# Minibinder design against an archaeal cation efflux protein cytoplasmic domain-containing protein

Target sequence: MEDDHDEIHLAMHREADELGKFASHLDISSTRPMTQEEVVRFLDELLYQITKECMEHGADLVGHVKAFLRSESGGMSASLIDINKRSNVTHDFSHGATFQEGDLTLHVIVHGIWDDVVKDCSLAAMARVFDQFEIKYEVLKFHYDTEKSIAHHYK

Starting binder sequence: GISRLIEIILDFLDGYDIDESKPEDAFESGILRTAAARLILKMYPGEVELFNRLMAAETHEEGKQALREHRAAVLAAGADDVEPLPITPSR

Computed backbone of the complex, before any changes:
């Protein structure tokens, strides 16, 4: 019984180590105000291109490809679940509010490719999409501390 | 058995104080949910009740779709050869 807990915890840890993981936190800015619809299109294209790049390098779409945008105008969350469909995007922007600057967090969790490949794929897609939408960015950090034990997160 | 395995894993998922509005918590949640779901379905891909509980625990539609696709891939790869974890009294 107690040995089952330990074995399951270890097996989960091994499964987590087999996932390709990338997270990035950025400051972003546009040279002109963007409408909510324009920001939605930007996030949708970004997640699509990241996912497409990862899949072209051997990834399964298992887990999460997500973006979280925060600004004075509010926040947006985008998630891609099927590369052949648009991302699900939700937001709480005030009516009529525009976006010009804020921070963006990207999460990519896939299976089939390792972290360094996921990072390279994600950075390549980011460079293309940020250029396409004329959005400047500065990477503040890569990767959250995901090596904390499962016990550190358990309440 | 299988019920106990599910309870242990789902208690982990439910027991975390995850604030999905915080990116770092969402990332950890994504890793844990993906790992747990993949492990469960790797071991017992044909167990409908197990799959239904995983689907019920998953809060995001994209996560639900990932579970469906992973299960289908495991079943296609050889469900007859799946060996359960050495957990008693399951089986």
């Amino acid at each position: 019984m107690e040995d089952d807990h330990d074995e399951i915890h270890l097996a989960m840890h091994r499964e987590a180590d087999e996932l390709g993981k990338f997270a990035s936190h950025l400051d972003i800015s546009s040279t002109r105000p963007m409408t909510q619809e324009e920001v939605v299109r930007f996030l949708d294209e970004l997640l699509y291109q990241i996912t497409k790049e990862c899949m072209e390098h051997g990834a399964d779409l298992v887990g999460h490809v997500k973006a979280f945008l925060r600004s004075e105008s509010g926040g947006m969350s985008a998630s891609l679940i099927d590369i052949n469909k648009r991302s699900n995007v939700t937001h709480d922007f005030s009516h009529g509010a525009t976006f010009q600057e804020g921070d963006l967090t990207l999460h990519v969790i896939v299976h089939g490719i390792w972290d360094d490949v996921v990072k390279d794929c994600s950075l390549a897609a980011m460079a293309r999409v940020f250029d396409q939408f004329e959005i400047k960015y500065e990477v503040l950090k890569f990767h959250y501390d995901t090596e904390k034990s499962i016990a550190h997160h358990y309440k | 058995g299988i019920s106990r395995l599910i309870e242990i894993i789902l208690d982990f998922l439910d027991g975390y104080d995850i604030d999905e509005s915080k990116p770092e918590d969402a990332f950890e949640s994504g890793i844990l949910r993906t790992a747990a779901a993949r492990l469960i379905l790797k071991m017992y891909p044909g167990e409908v009740e197990l799959f239904n509980r995983l689907m019920a625990a998953e809060t995001h539609e994209e996560g639900k779709q990932a579970l469906r696709e992973h299960r289908a891939a495991v079943l296609a790869a050889g469900a007859d050869d799946v060996e359960p974890l050495p957990i008693t009294p399951s089986r």

All structures and outcomes here are computed predictions, and real binding may differ.

## Binder helix 2 and the residues before it

The first candidate puts glutamate in place of both Asp17 and Ile31 in the binder. Asp17 grazes target His153, while Ile31 rests against target Ala16, Lys21, Ile109 and Thr146. The modelled interface deteriorates sharply, leaving no reliable pose. Burying a charge in a largely nonpolar patch is a likely cause, though the edits are not tested separately.

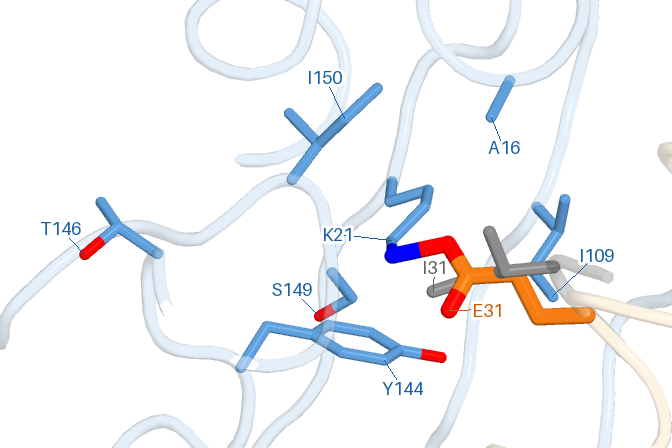
Glutamate in place of Ile31 near target Ala16, Lys21 and Ile109, with the old side chain gray, the new one orange and target residues blue. Each close-up shows one of several predicted models, with close polar atoms joined by dashes; the discussion ignores those that don't recur across predictions.

Next come isoleucine in place of Tyr16 and valine in place of Phe27. Tyr16 hydrogen-bonds to the backbone of target Ile150 and touches His153 and Tyr154. Phe27 lies against target Phe22, Ala23, His107, Ile109, Tyr144 and Thr146. A large deterioration follows, and the binder's placement becomes uncertain. Shorter, branched side chains probably cannot cover what the rings cover.

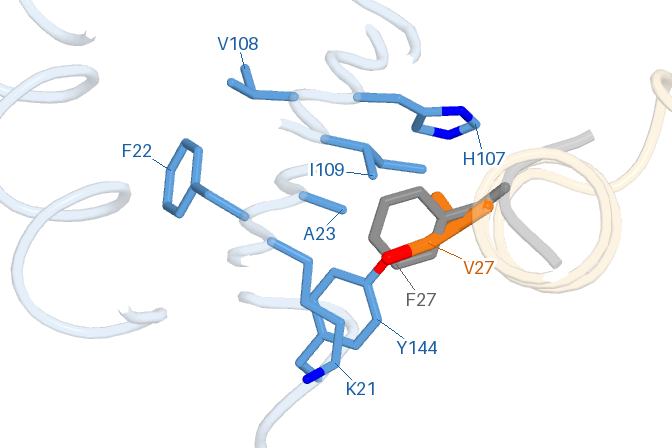
Valine in place of Phe27, with target Phe22, Ala23, His107, Ile109 and Tyr144.

Another candidate has glycine in place of Asp11, which brushes target Tyr154, and alanine in place of Arg38, which forms a salt bridge with target Glu15 and a hydrogen bond with His111. The modelled interface deteriorates severely, with no dependable pose. Alanine probably cannot reach these partners, and glycine may loosen helix 1.

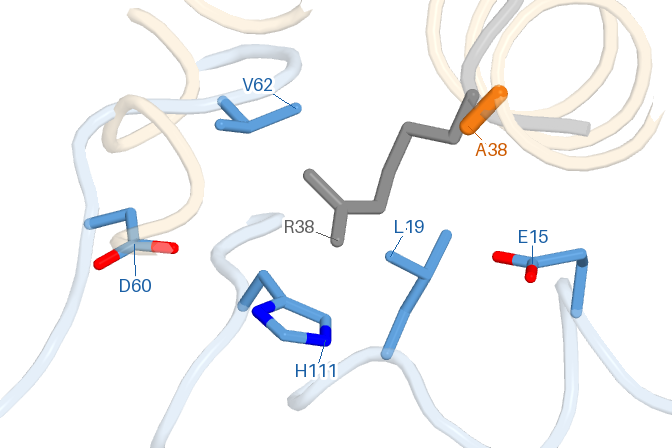
Alanine in place of Arg38, laid onto the parent pose beside target Glu15 and His111.

Threonine in place of Ile31, on the patch around target Ile109, is paired with tyrosine in place of Leu39, which touches target Ala11, Met12 and Glu15. Here the modelled interface deteriorates, and no trustworthy pose emerges. Threonine offers less nonpolar surface, and tyrosine may crowd the target helix.

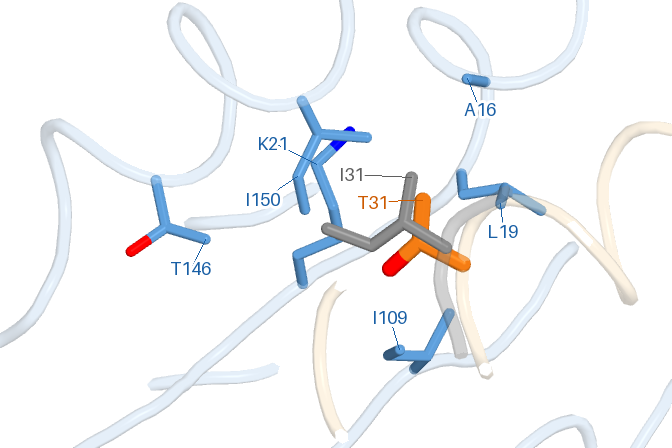
Threonine in place of Ile31, with target Ala16, Leu19, Lys21 and Ile109.

## Binder helices 1 and 2

With the starting design still the parent sequence, the next candidate has glutamate in place of Asp11, at the fringe of target Tyr154, and valine in place of Ile40, which has no lasting target contact. The modelled interface improves greatly, and this becomes the parent sequence.

Glu11 hydrogen-bonds to target His5, binder Arg4 bonds to the backbone of target Met1, and binder Arg38 gains contact with target Leu61. Binder Gly15 and Tyr16 lose their hydrogen bonds to the target's tail. Glutamate's longer reach may help seat helix 1, but Val40, still without a steady contact, could contribute indirectly.

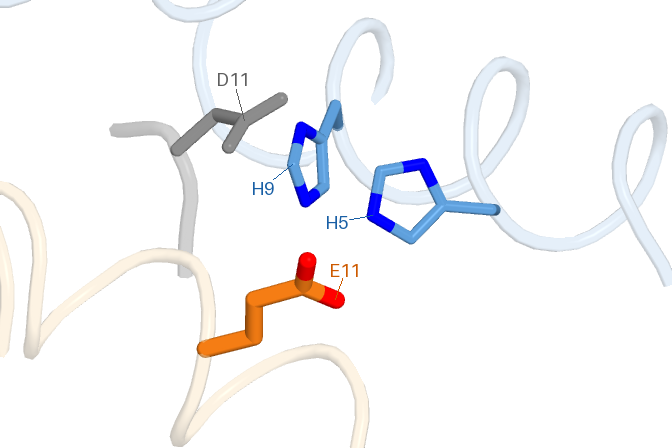
Glutamate in place of Asp11, with target His5 and His9.

Aspartate in place of Glu24, which touches target Tyr144, comes with alanine in place of Gly30, which skims target His64 and Ile109. The result is a much poorer modelled interface. The binder adopts a different pose, with Asp24 just reaching target Lys141 and Ala30 making no consistent contact. The contacts do not reveal which edit causes the move.

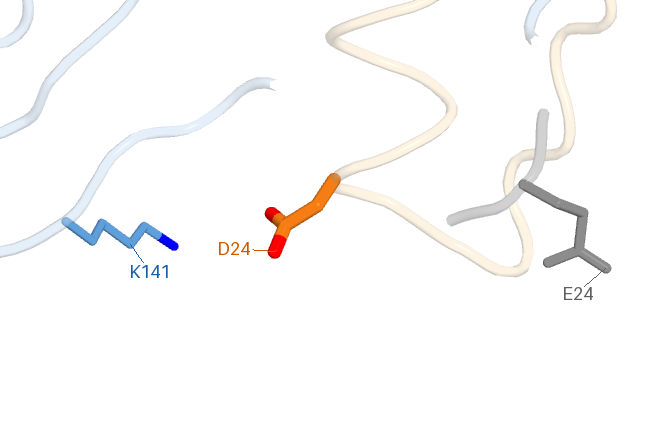
Aspartate in place of Glu24, with target Lys141.

The following edits are arginine in place of Phe12 and phenylalanine in place of Thr34. Phe12 covers target His9, Met12, His13 and Tyr154, and Thr34 meets target Leu19 and Ile109. The modelled interface deteriorates markedly. In a shifted pose, Arg12 touches target Ala16, Phe34 lies against target His64 and Ile81, and binder Glu11 loses its hydrogen bond. Arginine is probably a poor substitute for the ring, and phenylalanine may not fit threonine's space.

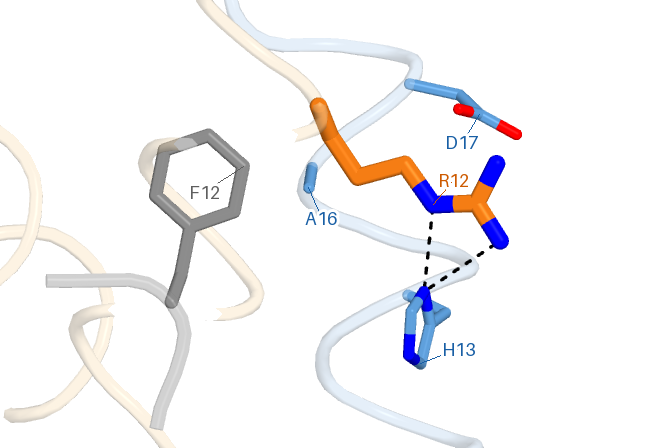
Arginine in place of Phe12, with target His13, Ala16 and Asp17.

Phenylalanine in place of Arg38, which engages target Glu15, Leu61 and His111, is combined with isoleucine in place of Leu39, which sits on target Ala11 and Met12. Deterioration is steep, and the prediction settles on no convincing pose. A rigid ring may fit badly where a flexible chain lay, and isoleucine's branching near the backbone could disturb the packing.

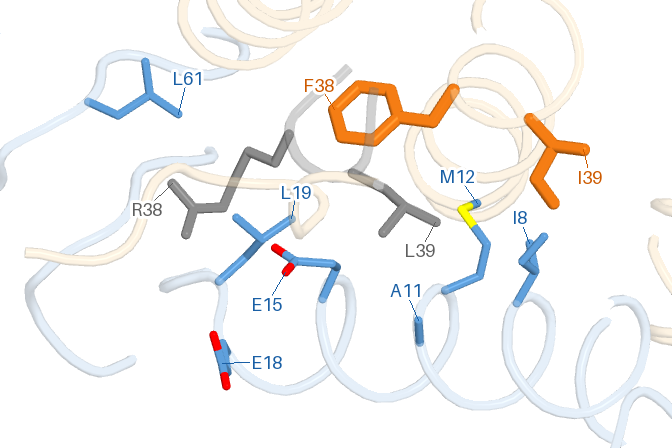
Phenylalanine in place of Arg38 and isoleucine in place of Leu39, laid onto the parent pose near target Ala11, Met12, Glu15 and Leu61.

## Binder helix 3, the loops and the target's sheet

This candidate carries glutamine in place of Ile31, which contacts target Ala16, Lys21 and Ile109, and leucine in place of Ala56, which has no regular target partner. The modelled interface deteriorates. Gln31 keeps target Lys21 and Ile109 but loses Ala16. Leu56 reaches target Ile81 and Asn88 and makes a backbone hydrogen bond with Lys66. These additions apparently fail to offset a polar group at position 31.

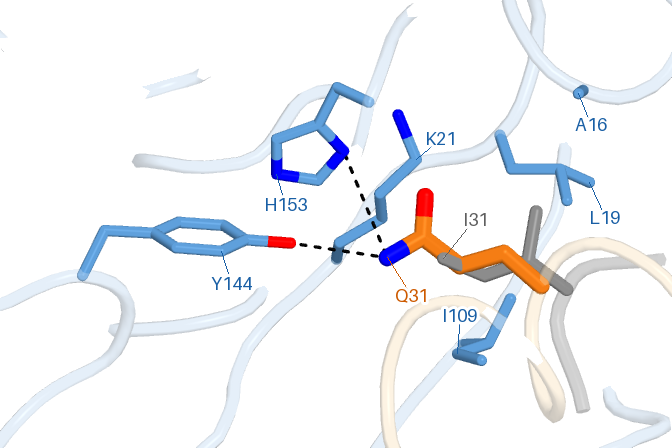
Glutamine in place of Ile31, with target Ala16, Lys21 and Ile109.

Threonine in place of Tyr16, now resting on target Tyr154, accompanies leucine in place of Met55, which touches target Gly63. The modelled interface deteriorates heavily. The pose shifts, neither new residue holds a target contact, and the bond from binder Glu11 to target His5 disappears. Both replacements may lack the necessary reach.

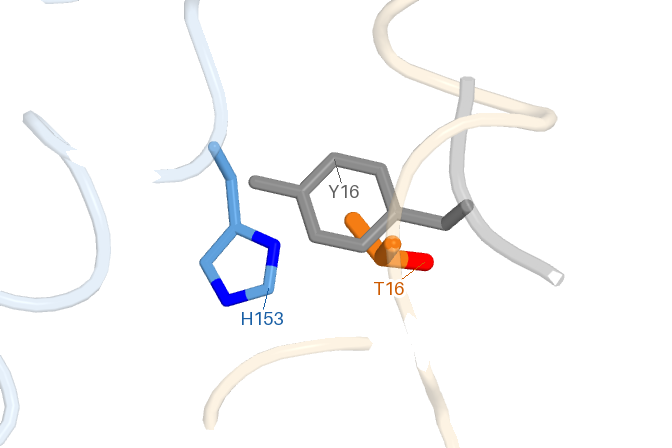
Threonine in place of Tyr16, with target His153.

Leucine in place of Ala56 returns, this time with histidine in place of Asp17. Neither old residue touches the target consistently. The modelled interface holds about level, so the parent sequence stays. Leu56 again meets target Ile81 and Asn88, while His17 finds no steady partner. Since leucine is tolerated here, Gln31 is the likelier cause of the earlier decline.

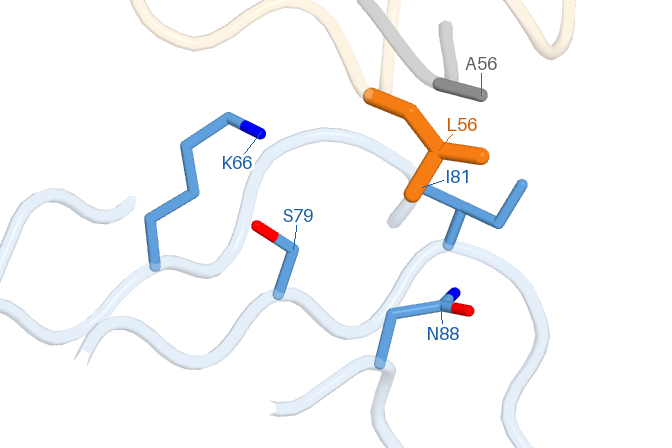
Leucine in place of Ala56, with target Lys66, Ile81 and Asn88.

In the binder's tail, the edits are valine in place of Ile87, which touches target Glu7 and Ala11, and alanine in place of Ser90, which grazes target Glu18. Little changes in the modelled interface, and neither edit is kept. Val87 retains only target Glu7, and Ala90 has no persistent contact, suggesting that these peripheral contacts contribute little.

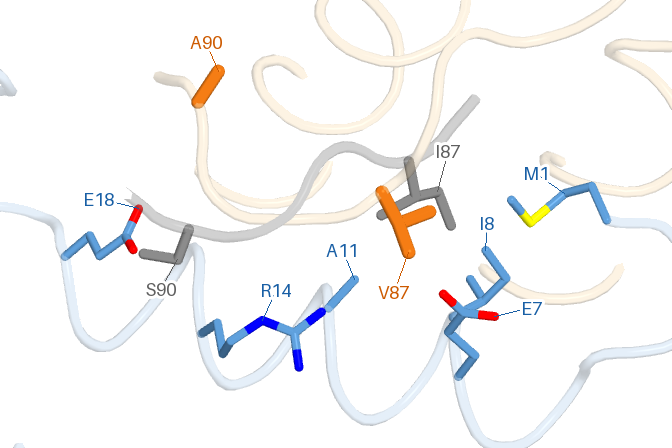
Valine in place of Ile87 and alanine in place of Ser90, with target Glu7, Ala11 and Glu18.

Aspartate in place of Gly30, close to target His64 and Ile109, is tried with lysine in place of Met55, beside target Gly63. The modelled interface improves, and both edits enter the parent sequence.

Asp30 lies against target His64 and forms a salt bridge with Lys66. Lys55 hydrogen-bonds to the backbone of target Val62 and Ile81 and has a backbone hydrogen bond with His64. Binder Phe27 gives up target Lys21 and Phe22. Matching charge and satisfying exposed backbone groups plausibly explain the gain, though it cannot be divided between the edits.

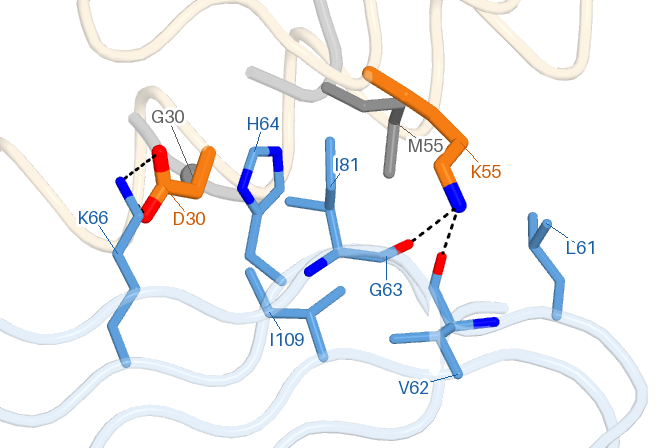
Lysine in place of Met55 and aspartate in place of Gly30, with target Val62, His64, Lys66 and Ile81.

## Contacts along the target's first helix

One candidate combines aspartate in place of Glu11, which bonds to target His5, with methionine in place of Arg38, the partner of target Glu15, Leu61 and His111. The modelled interface is essentially unchanged, and the parent sequence stands. Asp11 hydrogen-bonds to target His5 and His9, so glutamate's extra length seems unnecessary in this setting. Met38 loses the salt bridge and hydrogen bond but still lies against target Leu61 and His111. Given the results with alanine and phenylalanine, a long, flexible chain may matter more here than charge.

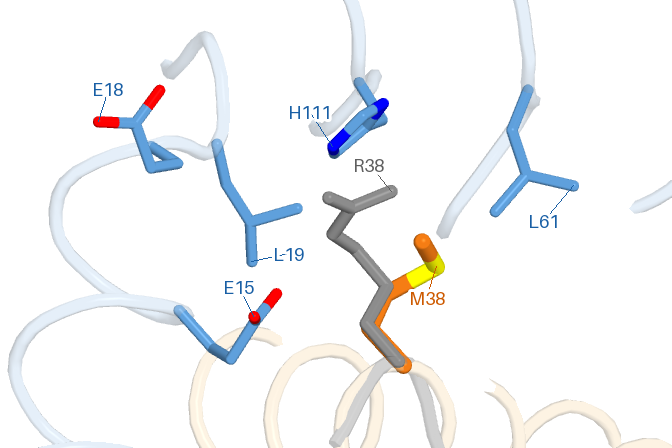
Methionine in place of Arg38, with target Glu15, Leu61 and His111.

Valine in place of Phe12, which covers target His9, Met12 and His13, is joined by serine in place of Ala35, which sits against target Glu15 and Ala16. With this pair, the modelled interface deteriorates. Val12 touches target His5, His9 and Met12 but not His13. Ser35 adds target Met12 and a hydrogen bond to the backbone of Ala16, while binder Thr34 loses target Ile109. The smaller side chain at 12 or the hydroxyl in a snug site may be responsible.

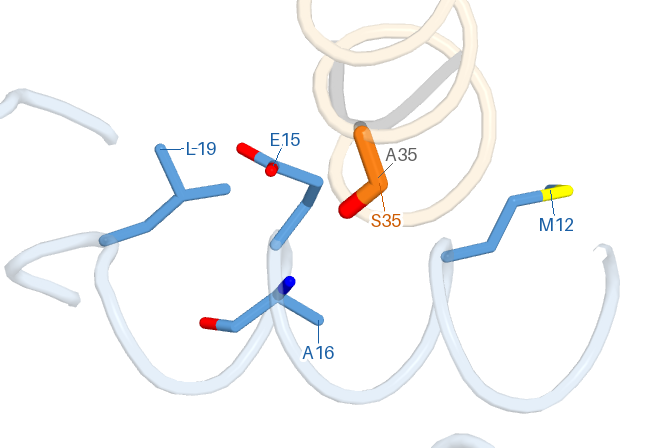
Serine in place of Ala35, with target Met12, Glu15 and Ala16.

## What the target wants from a binder

The best design has Glu11, Asp30, Val40 and Lys55, and its confidently modelled interface is greatly improved over the start.

Final binder sequence: GISRLIEIILEFLDGYDIDESKPEDAFESDILRTAAARLVLKMYPGEVELFNRLKAAETHEEGKQALREHRAAVLAAGADDVEPLPITPSR

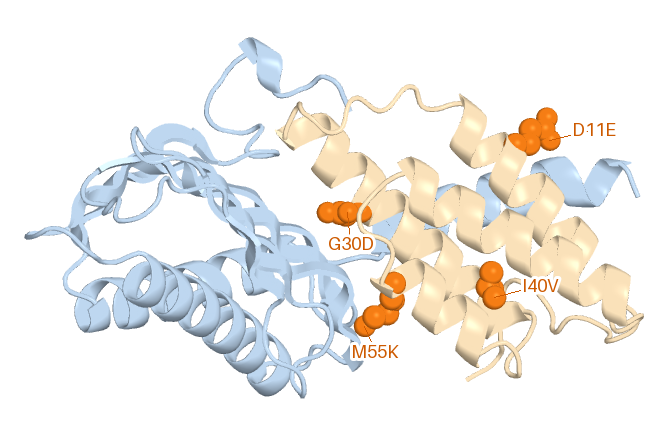
The final complex, with the target pale blue, the binder pale orange and the changed side chains as orange spheres.

The predictions favor a mostly nonpolar centre. Binder Phe12 and Leu39 cover the target helix around Met12, with a small Ala35 alongside. Binder Phe27, Ile31 and a compact Thr34 gather around target Ile109. Position 38 appears to need a long, flexible side chain, such as arginine or methionine, against target Leu61 and His111.

Around that centre, they favor polar partners: an acid at binder position 11 for target His5, aspartate at 30 for target Lys66, and lysine at 55 for the backbone of target Val62 and Ile81. Binder Lys42 also pairs with target Glu15 and Glu18.

The predictions argue against polar residues at binder position 31, replacing the rings at 12, 16 or 27, and bulky aromatics at 34, 38 or 39. Because every edit comes in a pair, these single-position preferences remain inferences.